Mutating a nanobody against a bacterial nucleotidyltransferase

The target was a bacterial nucleotidyltransferase, or possibly one domain of it: MNPKKRDNFLKALDSLEEAIALPIENQRDIAGIIKNFEFVYELGWKFLKAYLEDQGMESGSPKDVLTKAFQSKIINDEKIWLEIIQARNLSVHTYDRELAEKLVSNIKNDYMNSFRELKNIH

The starting nanobody, numbered sequentially along its chain, was: QVQLVETGGGLVQAGGSLRLSCAASGNSLEDYLMGWFRQAPGKQRELVAAIELLGLTGYADSVKGRFTISRDNTKGSVYLQMNSLKPEDTAVYYCAAISVSSTNYEFEYWGRGTQVTVSS

This is the structural model for those sequences.
């Protein structure tokens, strides 16, 4: 597997970890966390796709990648990943204050562990 | 893939309420971000509200506090409760969906629309 995809994902994840660790003082901080989340999601599913292909599995869409990763026991919770996909889709199309605050809370409390699980893939 | 049919449009006086329904068939709603769009004559179609699998929602500023989107995954239905309606809300309303299989993050599935007319 190409180690550059793993490295790029880990750098993005580190940036998100740093962003959520800081006090949130304004909408600029919230927007920054959401932007980092979007990058982590994109790099994460593409890293997982590359890993599955290196194992000889065909994969296509984000859903297909995540379903195969779950069936192969590479990730532990397919339902939270389906939620992450849809949260990412929602963030592209609407950006209001209430949504942004709830999304940041969900990132911190619910999504981060799923992203951290991908560190175990080598 | 998913087929969408809107109902519940009609004529209502300003200050009134309507509830739009969107029946989905073909696939489970669990695989879709669902949304309501509207298009007034001579205007571009705009997103009004969207809702994802576990109930996280987003709203256009113009409808916030007045409209509520909801979904019933068991029935395969999505709803838009529209309260405190204004003449500016007059438009054709469309149900729309993005599949979790999409890589371009665009709404790909559309209903035919239902007319909402708000009179003074």
């Amino acid at each position: 597997m190409n180690p550059k995809k793993r490295d790029n994902f880990l750098k993005a994840l580190d940036s998100l970890e740093e962003a959520i660790a800081l006090p949130i003082e304004n909408q600029r901080d919230i927007a920054g966390i959401i932007k980092n989340f979007e990058f982590v999601y994109e790099l994460g599913w593409k890293f997982l796709k590359a890993y599955l292909e290196d194992q000889g599995m065909e994969s296509g869409s984000p859903k297909d990648v995540l379903t195969k990763a779950f069936q192969s026991k590479i990730i532990n919770d397919e339902k939270i990943w389906l939620e992450i996909i849809q949260a990412r889709n929602l963030s592209v199309h609407t950006y209001d204050r209430e949504l942004a605050e709830k999304l940041v809370s969900n990132i911190k409390n619910d999504y981060m562990n799923s992203f951290r699980e991908l560190k175990n893939i080598h | 893939q998913v087929q969408l049919v809107e109902t519940g449009g009609g004529l209502v006086q300003a200050g009134g309420s309507l509830r739009l329904s969107c029946a989905a068939s073909g696939n489970s709603l669990e695989d879709y971000l669902m949304g309501w769009f509207r298009q007034a004559p001579g205007k571009q179609r705009e997103l009004v509200a969207a809702i994802e699998l576990l109930g996280l929602t987003g709203y256009a500023d113009s409808v916030k506090g007045r409209f509520t989107i909801s979904r019933d995954n068991t029935k395969g239905s999505v709803y838009l409760q529209m309260n405190s309606l204004k003449p500016e809300d007059t438009a054709v309303y469309y149900c729309a969906a993005i599949s979790v299989s999409s890589t371009n993050y665009e709404f790909e599935y559309w209903g035919r629309g239902t007319q909402v007319t708000v009179s003074s």

Every structure and every effect on binding described here was computed rather than measured.

The first mutant had aspartate in place of Ser101, a CDR3 residue that only grazed the target's Ser61, Pro62 and Lys63. It was predicted to bind better and became the parent, the design on which further mutations were made. Asp101 hydrogen-bonded to target Ser61 and the Lys63 backbone, probably anchoring the loop because a carboxylate readily accepts such bonds. Elsewhere, binder Glu30 gained a salt bridge to target Lys79.

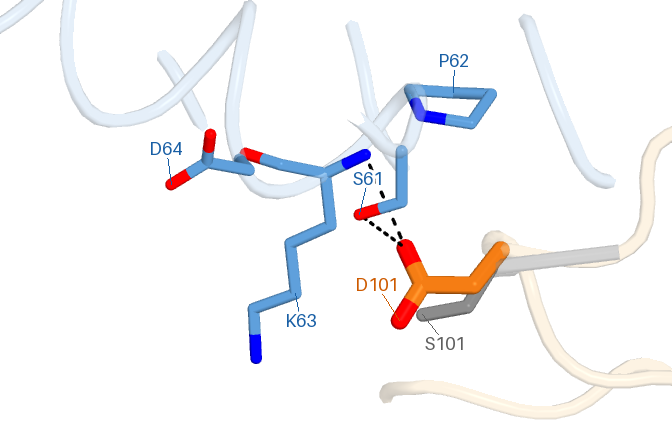
Aspartate (orange) in place of Ser101 (gray), with target Ser61, Pro62, Lys63 and Asp64 (blue). Here and below, any dashes link polar atoms that lie close in one sampled model; the text counts only contacts that most of the models share.

Next came glutamine in place of Glu30 in CDR1, which had both that salt bridge and a backbone hydrogen bond to target Gln86. Predicted binding was about the same, and the parent was kept. Gln30 retained only the backbone bond, suggesting that the charge itself contributed little.

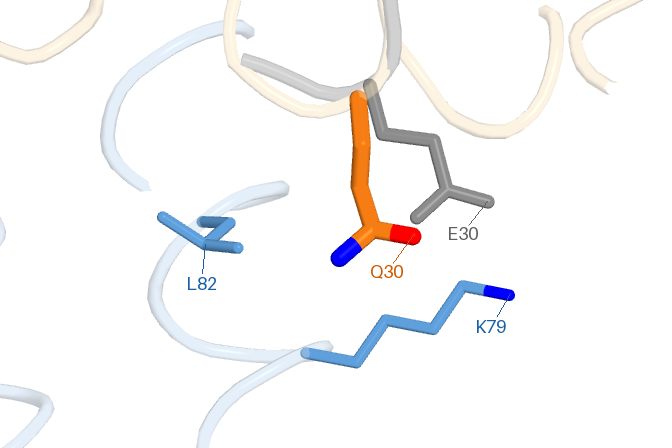
Glutamine in place of Glu30, with target Lys79 and Leu82.

Glutamate in place of Asp101 lengthened the side chain bonded to target Ser61 and Lys63. The calculation disfavored it. Glu101 still lay against both residues but made neither hydrogen bond, so the extra methylene probably carried the carboxylate out of position.

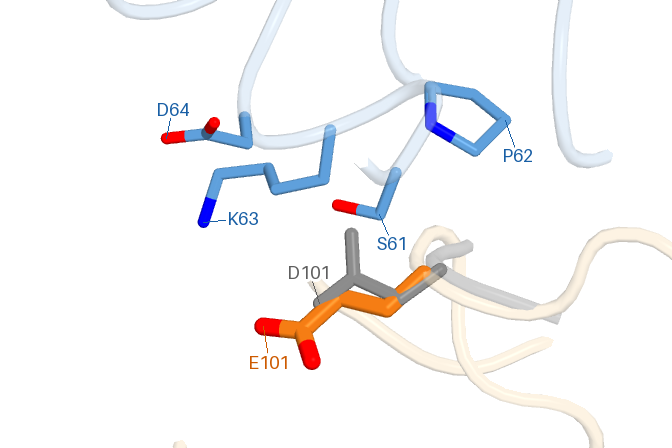
Glutamate in place of Asp101, with target Ser61, Pro62 and Lys63.

One mutant combined tyrosine in place of Leu53, threonine in place of Gly58 and serine in place of Asp101. In CDR2, Leu53 touched target Lys79 and bonded through its backbone to Gln86, while Gly58 skimmed target Leu90, Thr94, Asp96 and Leu99. Asp101 held target Ser61 and Lys63. The combination was predicted to bind far worse, and no reliable binding arrangement emerged. Since the starting nanobody had accommodated Ser101, the added bulk in CDR2 may have contributed.

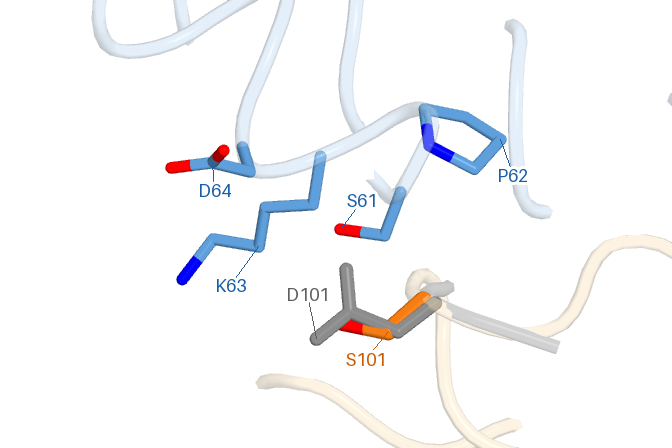
Serine in place of Asp101, with target Ser61, Pro62 and Lys63.

Tyrosine in place of Val100 altered a CDR3 residue nestled among target Lys63, Leu82, Ile85 and Gln86. This was predicted to destabilize the complex greatly. Tyr100 kept the first three contacts but lost Gln86, and binder Glu30 lost its salt bridge. The ring was probably too large to settle against this helical surface as valine had.

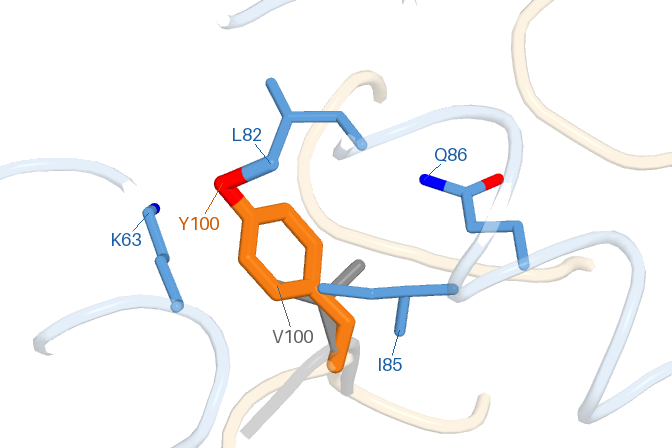
Tyrosine in place of Val100, with target Lys63, Leu82, Ile85 and Gln86.

The neighboring mutation was glutamine in place of Ser99, which had only faint contact with target Asn89. It came out far behind in the prediction, and the nanobody could not be placed with confidence. The contacts did not explain this, although a longer side chain might have disturbed the shape of CDR3.

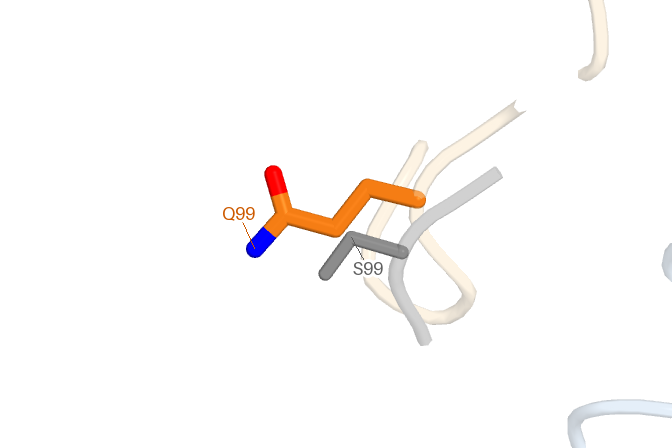
Glutamine in place of the binder's Ser99.

Isoleucine in place of Phe107 removed a CDR3 ring that rested on target His93. The mutation was predicted to impair binding severely. Ile107 found no consistent contact, binder Ile98 left target Asn89, and binder Tyr105 traded its hydrogen bonds to target Glu42 and His93 for one to Arg88. The flat ring seemed both to cover the histidine and to position the surrounding loop.

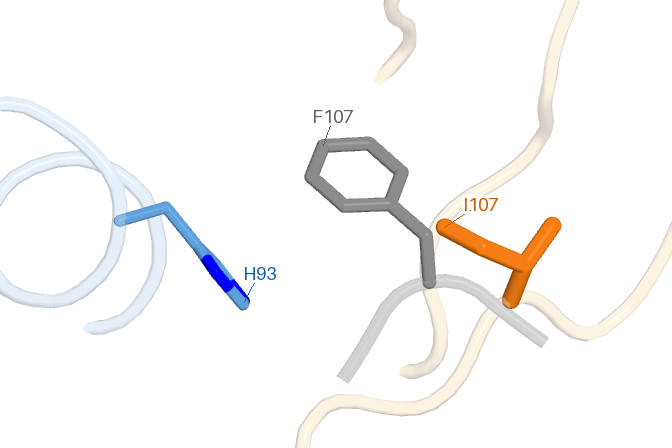
Isoleucine in place of Phe107, with target His93.

Tyrosine in place of Asp101 again changed the partner of target Ser61 and Lys63. The calculation strongly disfavored this mutant and gave no dependable model of its complex. A bulky neutral ring presumably could not reproduce the close hydrogen bonds of a short carboxylate.

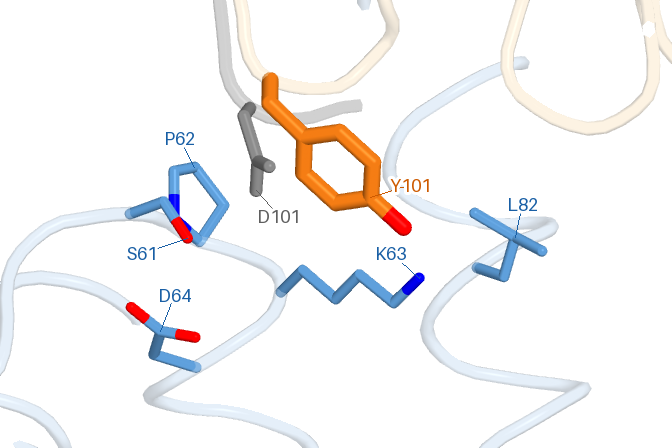
Tyrosine in place of Asp101, with target Ser61, Lys63 and Leu82.

Another mutant carried threonine in place of Leu33, threonine in place of Ile98 and asparagine in place of Phe107. On the target, the CDR1 leucine had touched Asn89 and Leu90, the isoleucine Asn89 and His93, and the phenylalanine His93. Predicted binding was much worse, with no trustworthy placement of the nanobody. Smaller polar side chains probably stripped away the nonpolar cover on this helix, though no single mutation could be blamed.

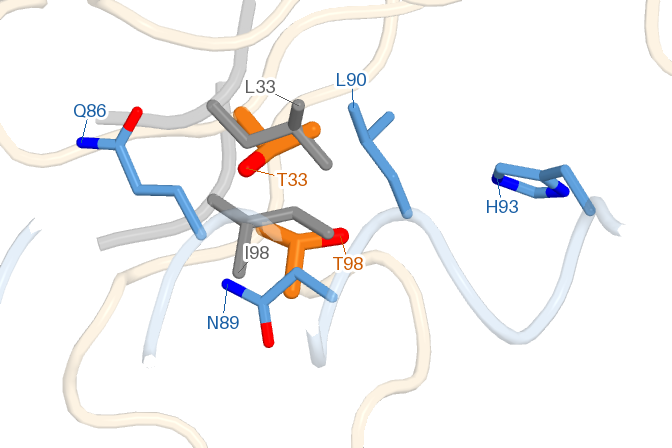
Threonines in place of Leu33 and Ile98, with target Gln86, Asn89, Leu90 and His93.

Arginine in place of Leu54, alanine in place of Gly58 and leucine in place of Ile98 were then made together. Leu54 had contacted target Glu83, Gly58 had skimmed target Leu90, Thr94, Asp96 and Leu99, and Ile98 had touched target Asn89 and His93. This mutant came out ahead in the prediction and became the parent. Arg54 stayed against Glu83 and added a salt bridge to target Asp110, Ala58 packed against all four of the glycine's neighbors, and Leu98 kept only Asn89. A positive charge beside two acids and a methyl group filling a small gap were both plausible gains, but neither was tested alone.

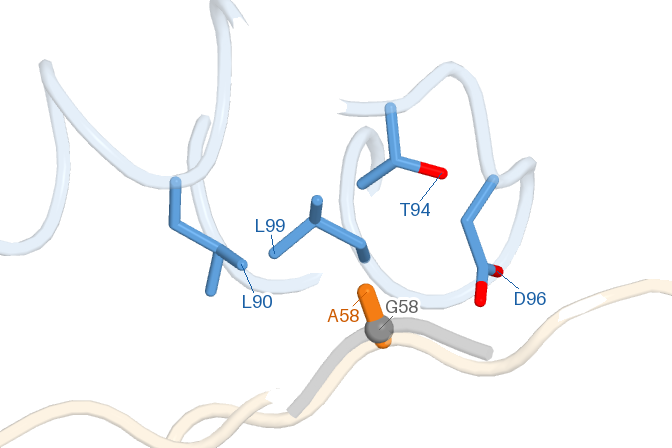
Alanine in place of Gly58, with target Leu90, Thr94, Asp96 and Leu99.

Threonine in place of Val100 exchanged a methyl for a hydroxyl beside target Lys63, Leu82, Ile85 and Gln86. It was predicted to bind far worse than the new parent. Thr100 held only Ile85 and Gln86, and binder Glu30, Leu56 and Asp101 each lost a contact. Because threonine and valine have similar shapes, the site appeared to need nonpolar character as well as compactness.

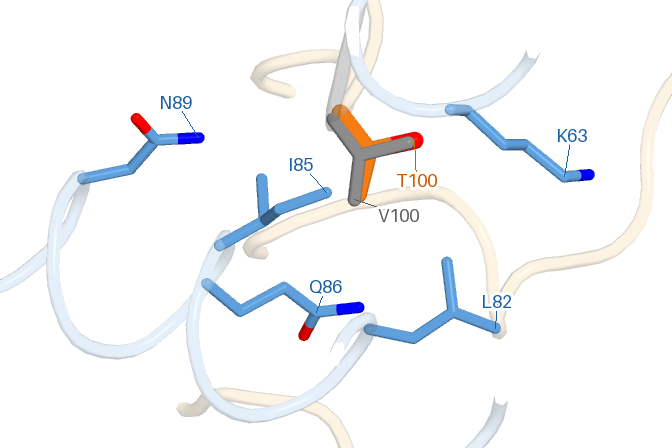
Threonine in place of Val100, with target Lys63, Leu82, Ile85 and Gln86.

The next mutant had aspartate in place of Leu33, glycine in place of Glu52 and tyrosine in place of Leu98. Leu33 had rested on target Asn89 and Leu90, Glu52 on target Gln86, and Leu98 on target Asn89. Together the mutations were predicted to destabilize the complex severely, and its geometry was left uncertain. A buried charge, a loosened CDR2 or a crowded ring could each have been responsible.

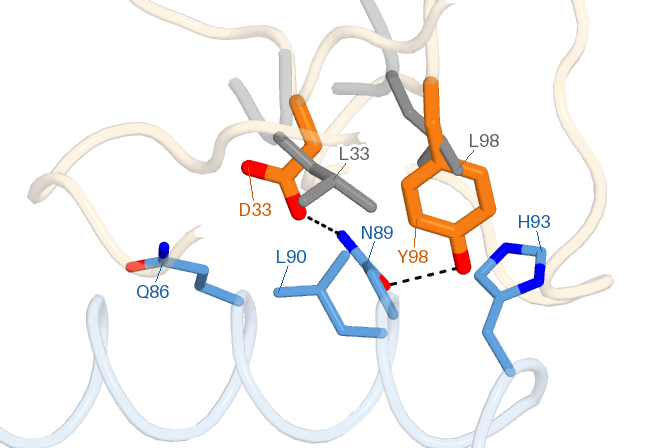
Aspartate in place of Leu33 and tyrosine in place of Leu98, with target Gln86, Asn89, Leu90 and His93.

Isoleucine in place of Leu33 was combined with tyrosine in place of Arg54 and leucine in place of Tyr105. Leu33 had contacted target Asn89 and Leu90, and Arg54 target Glu83 and Asp110. Tyr105 had hydrogen-bonded to target Glu42 and Arg88, and through its backbone to His93. The mutant fell far behind in the prediction. Ile33 kept its contacts and added target Gln86, Tyr54 lay on target Leu82 and Glu83 without the salt bridge, and Leu105 touched target Asn89 and Val92 but retained only the backbone bond. The lost polar interactions were a likely cause, though their shares could not be separated.

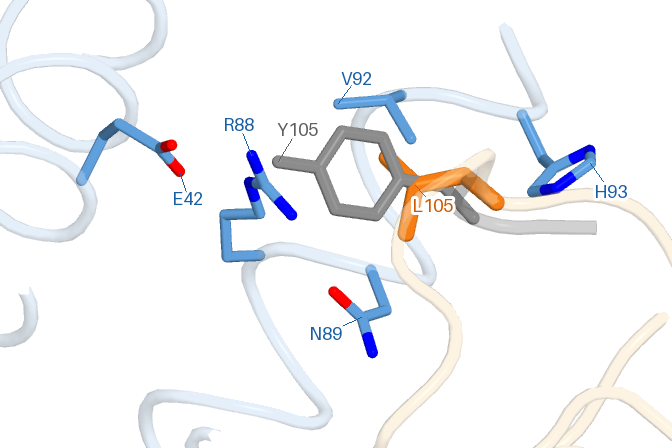
Leucine in place of Tyr105, with target Glu42, Arg88, Asn89, Val92 and His93.

Serine in place of Glu30 shortened the residue paired with target Lys79 and Gln86. This was predicted to impair binding. Ser30 kept just the backbone bond to Gln86. Glutamine had lost the same salt bridge without penalty in an earlier parent, so side-chain length or the changed background may have mattered more than charge.

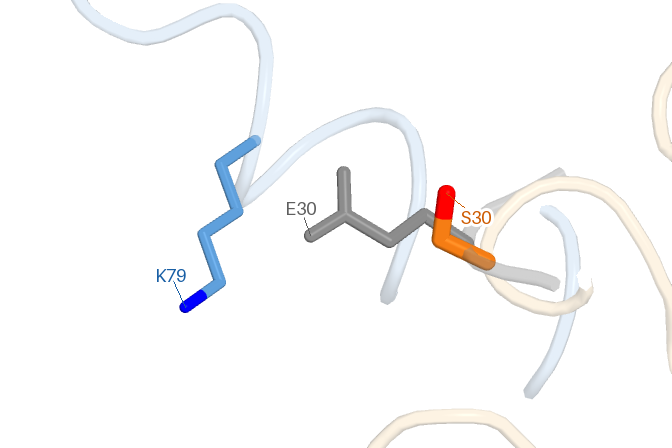
Serine in place of Glu30, with target Lys79.

Serine in place of Glu52 shortened a CDR2 residue lying against target Gln86. The calculation favored this mutant, and it became the parent. Ser52 hydrogen-bonded to target Glu83, as did the backbone of binder Leu53, while binder Leu33 reached Gln86 and binder Tyr105 lost its bond to target Glu42. Glu52 had been close to Glu83 in the starting complex, so a small hydrogen-bond donor probably relieved repulsion between the two acids.

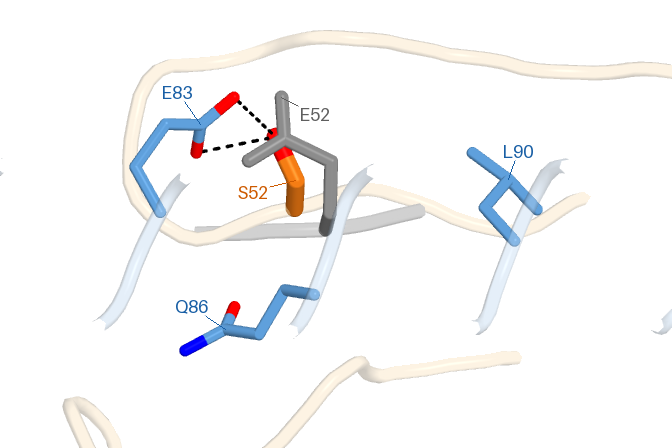
Serine in place of Glu52, with target Glu83, Gln86 and Leu90.

Tryptophan in place of Leu56 enlarged a CDR2 residue seated among target Ala87, Leu90, Leu99, Lys102 and Leu103. The mutant was predicted to bind far worse. Trp56 made hydrogen bonds to target Glu83 and Tyr111 but left Ala87, Leu99 and Leu103, and binder Glu30 lost its contacts. The ring apparently could not fit this largely nonpolar pocket, and its new bonds did not compensate.

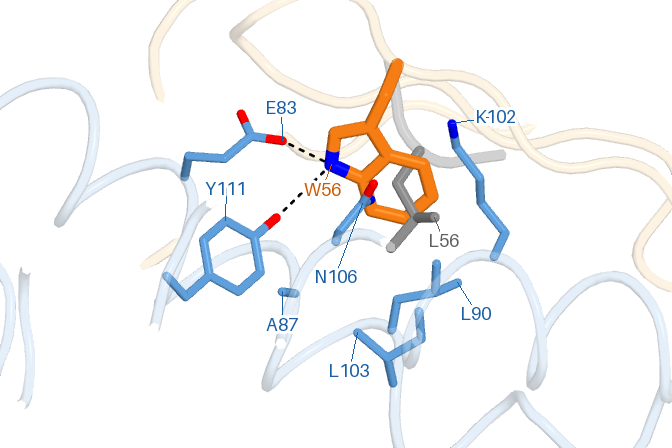
Tryptophan in place of Leu56, with target Glu83, Ala87, Leu90, Leu103 and Tyr111.

The best design overall carried Ser52, Arg54, Ala58, Leu98 and Asp101. Its interface was modelled with confidence, and it was predicted to bind far better than the starting nanobody. Its sequence was: QVQLVETGGGLVQAGGSLRLSCAASGNSLEDYLMGWFRQAPGKQRELVAAISLRGLTAYADSVKGRFTISRDNTKGSVYLQMNSLKPEDTAVYYCAALSVDSTNYEFEYWGRGTQVTVSS

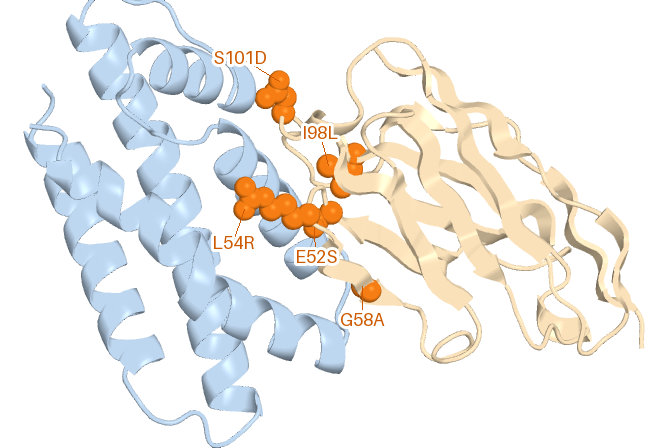
The final complex, with the target pale blue, the binder pale orange and the side chains that differ from the start as orange spheres.

Against this target, the predictions favored closely fitted nonpolar side chains on the binder: Val100 against target Leu82 and Ile85, Leu56 among target Leu90, Leu99 and Leu103, and the Phe107 ring on target His93. Around these they favored short hydrogen-bonding residues, Asp101 for target Ser61 and Lys63 and Ser52 for target Glu83, along with a small residue at position 99 and a long polar one at 30. Support for the binder's aliphatic Leu33 and Leu98, positive Arg54, small Ala58 and hydrogen-bonding Tyr105 came only from combined mutations and was less certain. The calculations disfavored large rings at binder positions 56, 100 and 101, a hydroxyl at 100, a longer acid at 101, loss of the ring at 107, and a negative charge at 52 facing the target's Glu83.